Engineer: The target is a DUF6527 family protein from Enterobacterales, and the binder is a 64-residue minibinder.
Target sequence: MCHILAKILRWLNFTHFDFITKKSKSYPLASEVNDEEIIFVTDSGVQKWACLRCPGQCGAVISLSLNQNRSPKWTLTTDLLNRSTLKPSIHQTNKCGCHFWITKGQVIWCKNGKPQKYN
Starting binder: QEEYYLLGEEFEEVLDIPPEQAENLAAPPQKKDDGTYVSVEFIPVGDRVYLRRITFRIIREDEQ

The predicted pose of the binder on its target:
């Protein structure tokens, strides 16, 4: 329901986003991580992972630990339109080299962080 | 505030851990001689458990 409302508001130019967040109790299979979605893995109030496809060219699934007792770790906050903010930035130096922030569901590229090659 | 350079990610199936207990099993990150870190976590997927090994650097802001 909230996903449909967010898409309608985007179509009407009332809001902007690249990703909408969807909750799951279980870690997703790679095929279950759709473009334009962040899978927020949480159960009984325990935040476990945020999974999204790389917004660059490679399409790889990026998994971010939300467990604050571990490293590396991220924080995820979600607004009323199910748009999430992730901190800190995401830097995949071992893959396509993408470096970006997710703020209110929008990809904010760091300097030289957007991959320039097509594959 | 800390940032991470993600240098490597490996998955390996682990056979002798029940999925319901996987999240209780953790190792602290290990710092290597070259300043990189390796951490592991266990991920239950259905009735299987995978070890995820992450290699990374920690980068801190130089603000004063």

Analyst: Everything here is computed, not measured: the structures are models, and each change in binding reflects how a structure prediction model scores that variant's interface.

Engineer: Start with A27Y in the binder. What does A27 do, and what does the replacement change?

Analyst: A27 sits in a loop and has no steady contact with the target. The variant comes out level with the parent in the prediction, so the parent stays. Y27 finds no steady contact either. Elsewhere, binder E41 loses its hydrogen bond to the target's W49, and R52 shifts from S63 to W49. The added bulk probably matters little because it falls outside the interface.

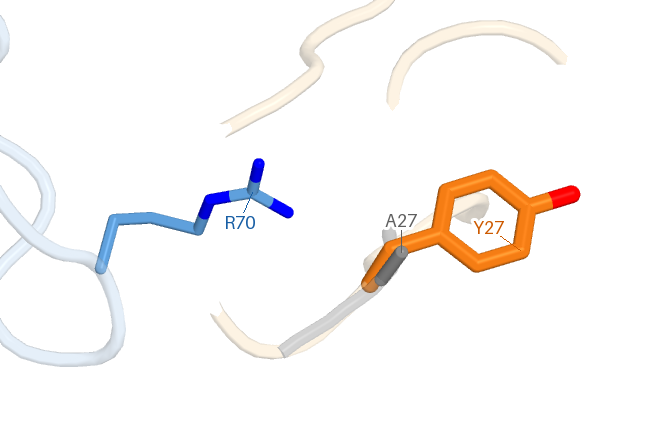
Close-up of A27Y, with the old side chain gray, the new one orange and the target's R70 blue. Here and below, any dashes link polar atoms that lie close in one sampled model; the description keeps to bonds found in a majority of the models.

Engineer: Next, still on the starting design, Y4M together with F11Y. Both are on the binder's first strand.

Analyst: Y4 lies against the target's P72, K73, W74 and P88, and its side chain hydrogen-bonds to the backbone of K73. F11 only grazes Y27. The pair is predicted to destabilize the complex severely, and the parent is kept. The model gives no reliable placement, so new contacts can't be read. Methionine lacks tyrosine's ring and hydroxyl, which may hurt, but the two replacements can't be separated.

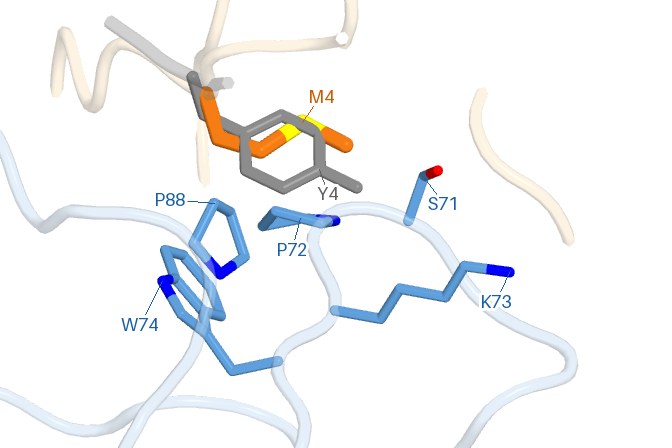
Close-up of Y4M, with the target's S71, P72, K73, W74 and P88.

Engineer: What if position 4 stays aromatic? Take Y4W with E41P, on the same parent.

Analyst: Y4 has the contacts just described. E41, on strand 3, hydrogen-bonds to the target's W49, lies against it, and forms a salt bridge with R70. This variant falls far behind in the prediction and is dropped. Again there is no trustworthy pose. Proline can't supply glutamate's charge for R70, which is one possible reason; tryptophan's share of the loss is unknown.

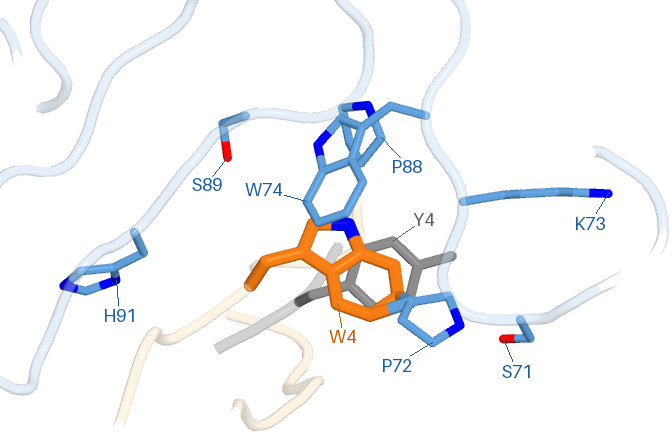
Close-up of Y4W, with the target's S71, P72, K73, W74, P88, S89 and H91.

Engineer: Now two glutamates at once: L6E on strand 1 and F56E on strand 4.

Analyst: L6 rests against the target's W74, H91 and Q92, while its backbone hydrogen-bonds with H91, T93 and N94. F56 covers S71 and P72. With both replaced, the complex is predicted to be strongly destabilized, so the parent stands. The interface isn't placed with any confidence. Charge set where greasy side chains met the target is a likely problem, though the pair doesn't show which site matters more.

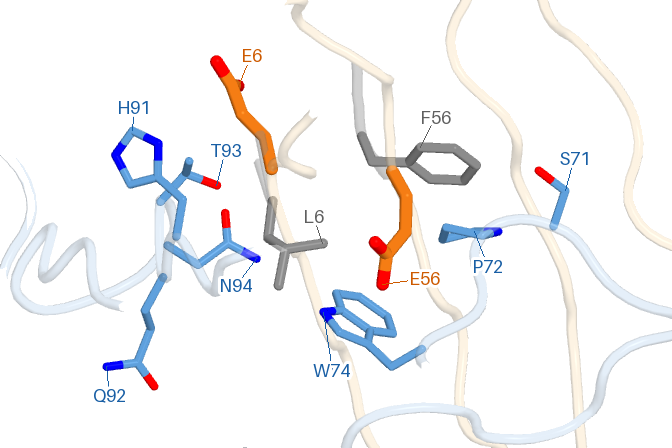
Close-up of L6E and F56E, with the target's S71, P72, W74, H91, Q92, T93 and N94.

Engineer: Then E23P, in the helix, with V45A on strand 3?

Analyst: E23 forms a salt bridge with the target's K48 and also lies against it. V45 touches Y27. The variant comes out far behind, and the parent is unchanged. No dependable contacts can be listed for P23 or A45. Proline has no charge to offer K48 and alanine is smaller than valine, so either could contribute.

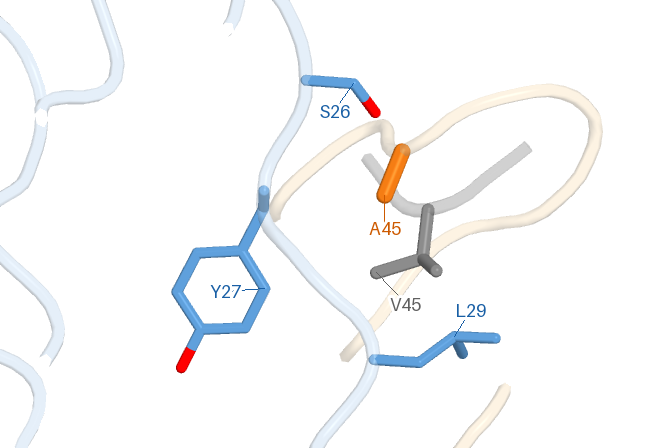
Close-up of V45A, with the target's S26, Y27 and L29.

Engineer: Consider E3L on strand 1 with R52F on strand 4. Both trade charge for grease.

Analyst: E3 hydrogen-bonds to the target's S89. R52 lies against S63 and hydrogen-bonds to its backbone. Together the replacements are predicted to destabilize the complex, by a plain rather than drastic margin, and the parent is retained. L3 now touches P88, and F52 touches W49 and S63. Both old hydrogen bonds are gone, as are E23's salt bridge with K48 and E41's hydrogen bond to W49. The new greasy contacts perhaps don't repay those polar losses.

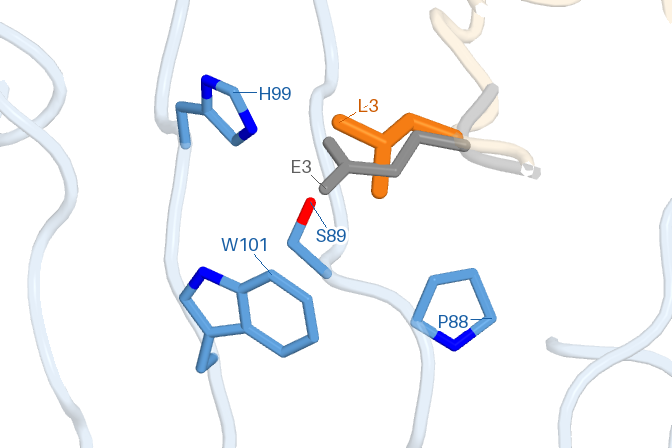
Close-up of E3L, with the target's P88, S89, H99 and W101.

Engineer: Strand 4 again: I54A with F56Y.

Analyst: I54 meets the target's P72, and F56 lies over S71 and P72. The prediction puts this variant far behind, so neither replacement is carried forward. The modelled pose can't be trusted for contacts. Alanine offers P72 much less surface than isoleucine, a plausible weakness, but this result alone doesn't say whether Y56 helps or harms.

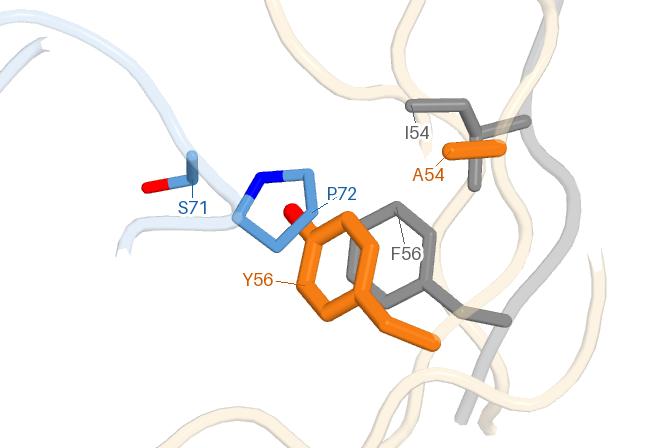
Close-up of I54A and F56Y, with the target's S71 and P72.

Engineer: F56Y returns, this time with L15F and with I54 intact. L15 is in a loop.

Analyst: L15 has no steady target contact; F56 is as before. This variant comes out ahead in the prediction and becomes the new parent, carrying F15 and Y56. Y56 still covers S71 and P72 and adds hydrogen bonds to S71, both side chain and backbone. F15 stays clear of the target, and Y4 loses its touch on K73. The tyrosine's hydroxyl is a reasonable explanation, though L15F could also contribute.

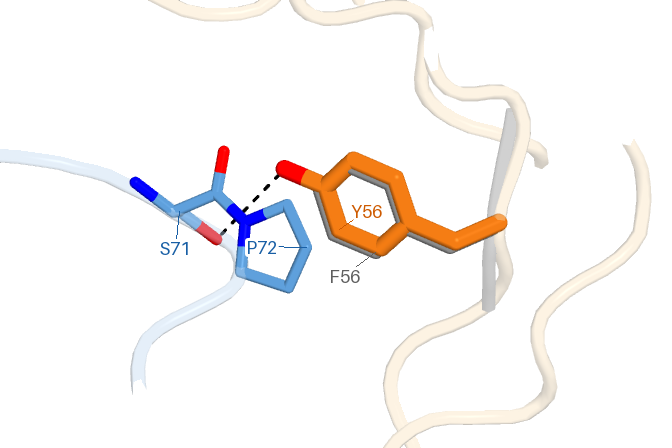
Close-up of F56Y, with the target's S71 and P72.

Engineer: On that new parent, L6A with R52Q.

Analyst: L6 still lies against the target's W74, H91 and Q92 and keeps its backbone hydrogen bonds there. R52 holds S63. The pair is predicted to destabilize the complex heavily and is rejected. The pose is too uncertain to read. Alanine gives up most of leucine's greasy surface and glutamine gives up arginine's charge, but their effects can't be divided.

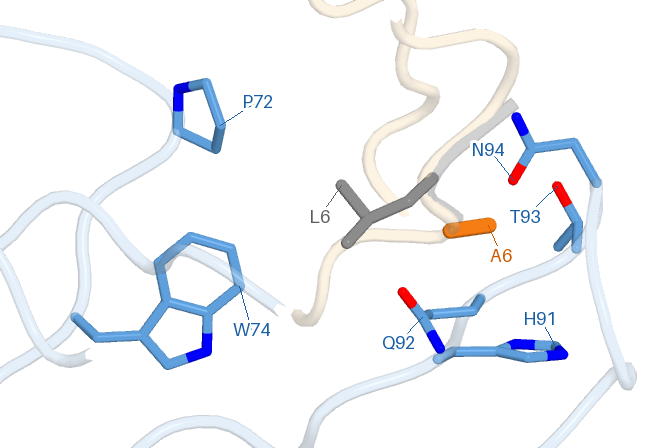
Close-up of L6A, with the target's P72, W74, H91, Q92, T93 and N94.

Engineer: Here is a single replacement: Y4D. In this parent Y4 touches P72, W74 and P88 and hydrogen-bonds to K73's backbone, correct?

Analyst: Yes. On its own, Y4D lands far behind in the prediction, and the parent holds. No firm pose emerges. With nothing else changed, the loss belongs to this position. Aspartate is small and charged, and probably a poor substitute for an aromatic ring beside two prolines and a tryptophan.

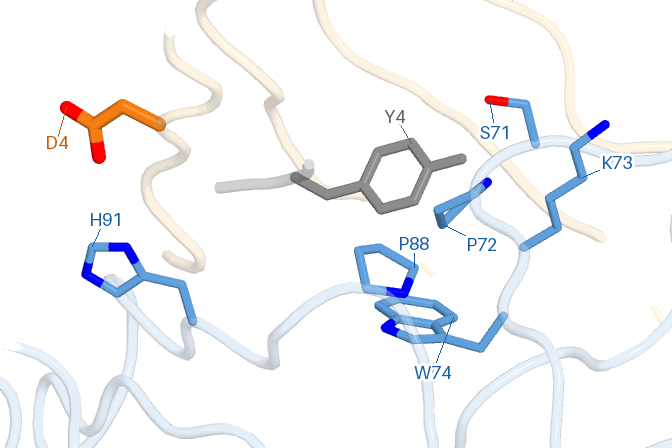
Close-up of Y4D, laid onto the earlier design's pose, with the target's S71, P72, K73, W74, P88 and H91.

Engineer: Now Y5Q, with Y56F taking position 56 back to phenylalanine.

Analyst: Y5, on strand 1, lies against the target's H91 and T93. Y56 has its hydrogen bonds to S71 and its contact with P72. The variant is predicted to bind about as well as the parent, which therefore stays. Q5 touches the same two residues; F56 keeps S71 and P72 but loses the hydrogen bonds. Those bonds may be worth little, unless Q5 is compensating.

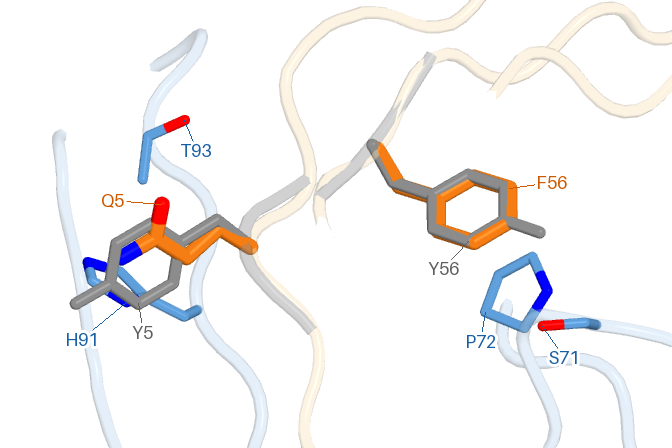
Close-up of Y5Q and Y56F, with the target's S71, P72, H91 and T93.

Engineer: E41F alone. That gives up the hydrogen bond to W49 and the salt bridge with R70.

Analyst: Even so, the variant is predicted to stabilize the complex, and F41 joins the parent. The ring now lies against the target's W49, S65, R70 and P72, a wider set than E41 reached. F11 also touches Y27, and R52 reaches W49. Because this is the only replacement, the gain is its own; a large aromatic surface seems to suit this patch better than a charge.

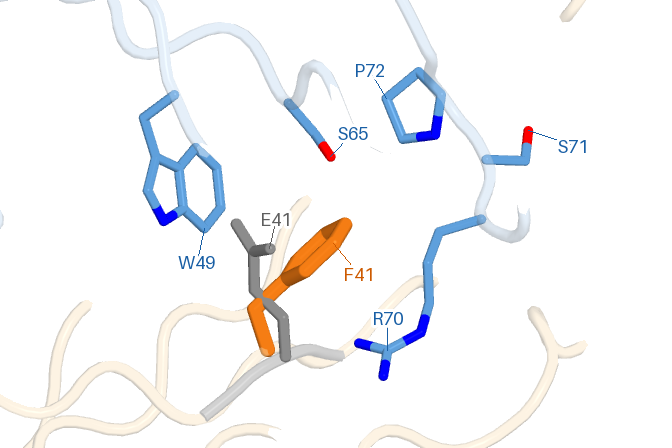
Close-up of E41F, with the target's W49, S65, R70, S71 and P72.

Engineer: Does it need to be aromatic? Try F41L with V45I.

Analyst: F41 has the four contacts just named, and V45 touches the target's Y27. This variant comes out behind, so F41 and V45 remain. L41 keeps only W49 and R70, while I45 reaches Y27 and L29. E23 also loses its contact with K48. Leucine's smaller, non-aromatic side chain may cover too little, but V45I could share the blame.

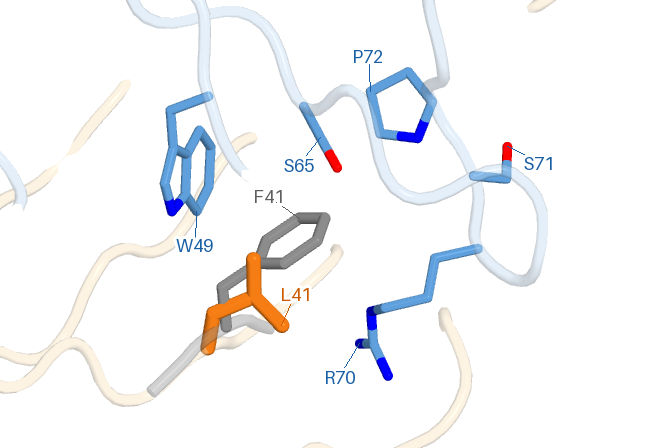
Close-up of F41L, with the target's W49, S65, R70, S71 and P72.

Engineer: E9Q is another single replacement. E9, on strand 1, forms a salt bridge with the target's K95.

Analyst: The prediction hardly moves, and the parent is kept. Q9 can't form that salt bridge, but it hydrogen-bonds to the backbone of S63, while R52 loses its own bond there. Some of L6's contacts go too. The exchange of polar contacts may balance out, so the charge at position 9 looks dispensable.

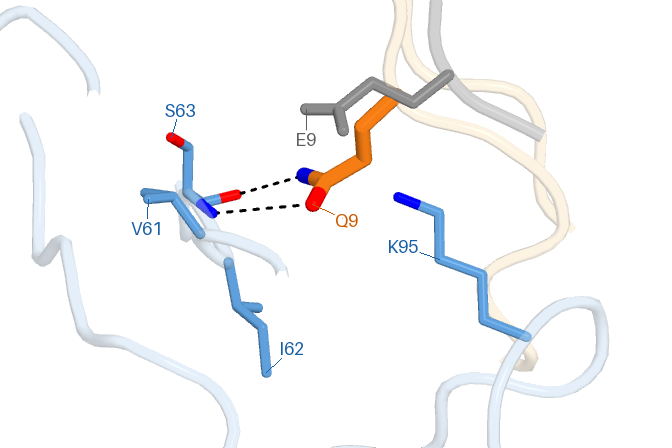
Close-up of E9Q, with the target's V61, I62, S63 and K95.

Engineer: Y4Q with Y5L, then. Y4 again touches P72, K73, W74 and P88, with its bond to K73's backbone, and Y5 touches H91 and T93.

Analyst: The pair is predicted to destabilize the complex, so both tyrosines stay. Q4 keeps P72, W74 and the hydrogen bond, but loses K73 and P88. L5 holds on to H91 and T93. E3's hydrogen bond to S89 disappears as well. Losing the ring at position 4 is the likelier cause, given Y4D, but the pairing leaves that unproven.

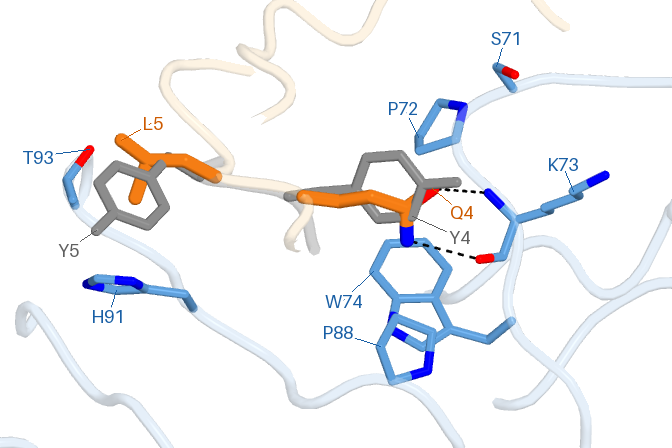
Close-up of Y4Q and Y5L, with the target's S71, P72, K73, W74, P88, H91 and T93.

Engineer: Position 5 once more: Y5I, with I54V on strand 4. I54 touches P72.

Analyst: This variant comes out ahead, and both replacements enter the parent. Yet I5 touches only H91, V54 has no steady target contact, and L6 loses some of its contacts with H91 and N94. The contacts don't explain the gain, and it can't be assigned to either replacement.

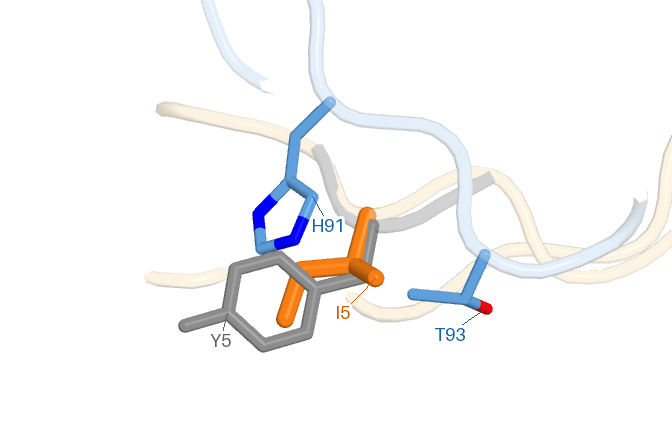
Close-up of Y5I, with the target's H91 and T93.

Engineer: On the updated parent, F41T with R52Y. F41 covers W49, S65, R70 and P72; R52 touches W49 and S63 and hydrogen-bonds to S63's backbone.

Analyst: The variant falls behind in the prediction, and the parent stays. T41 and Y52 each touch only W49. V54 picks up P72 and E9 lies against K95, without rescuing the score. Threonine is much smaller than phenylalanine, which fits the loss, though R52Y may weigh in too.

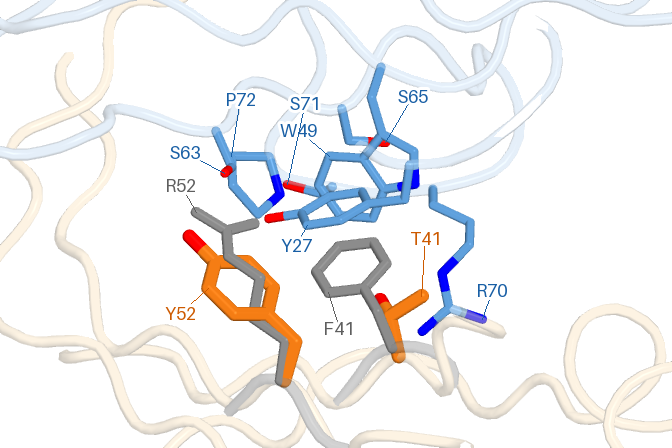
Close-up of F41T and R52Y, with the target's Y27, W49, S63, S65, R70, S71 and P72.

Engineer: And I43H, alone on strand 3? I43 lies against the target's Y27 and W49.

Analyst: It is predicted to destabilize the complex drastically, so I43 stays. Oddly, H43 touches the same two residues, and the only other losses are small, such as R52's contact with W49. The contacts don't account for so large a drop. Histidine's polarity in a greasy spot is a possible reason.

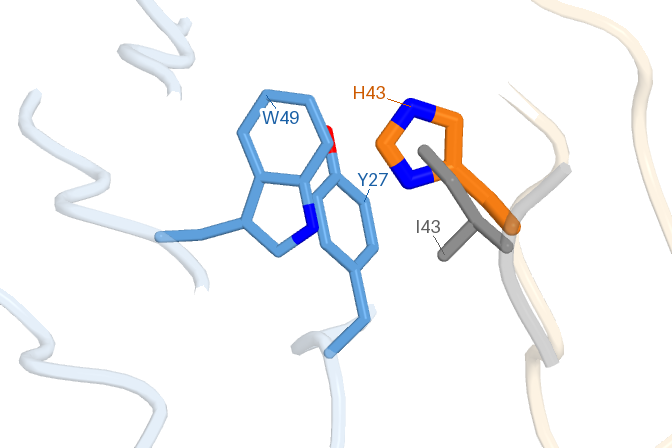
Close-up of I43H, with the target's Y27 and W49.

Engineer: So which design is the overall best?

Analyst: The parent as it now stands, with Y5I, L15F, E41F, I54V and F56Y. It is predicted to bind far better than the starting design, with a confidently modelled interface.
Final binder: QEEYILLGEEFEEVFDIPPEQAENLAAPPQKKDDGTYVSVFFIPVGDRVYLRRVTYRIIREDEQ

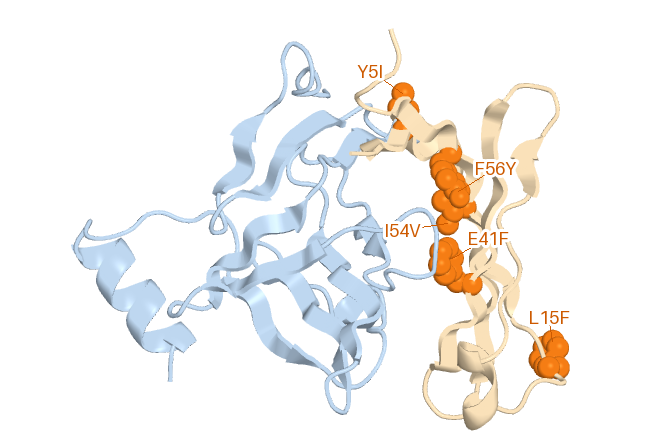
The whole final complex, target pale blue and binder pale orange, with side chains that differ from the start as orange spheres.

Engineer: What does this target want from a binder?

Analyst: The predictions favor an aromatic, greasy face with polar contacts around it. Keep tyrosine at position 4, against P72, K73, W74 and P88: aspartate alone fails badly there, and methionine, tryptophan and glutamine all sit in losing pairs. Keep leucine at 6, beside W74 and Q92; alanine and glutamate both appear in heavily losing pairs.

On strand 3, phenylalanine at 41 is the clearest gain, spanning W49, S65, R70 and P72. Leucine and threonine there come out behind, each with a partner change. Isoleucine at 43 should stay greasy, since histidine alone is costly.

Engineer: And the rest?

Analyst: At 56, an aromatic ring over S71 and P72 is favored. Tyrosine and phenylalanine look close, while glutamate belongs to a badly losing pair. Arginine at 52 is worth keeping for S63 and W49, as phenylalanine, glutamine and tyrosine all appear in losing pairs. The same caution covers E23, which pairs with K48.

Some positions bend. E9 can become glutamine, and 27 accepts tyrosine. Position 5 tolerates glutamine or isoleucine in the pairs tried. At 54, valine is in a winning pair and alanine in a losing one. Above all, the predictions advise against putting charge or small side chains where the binder meets P72, W74 and W49.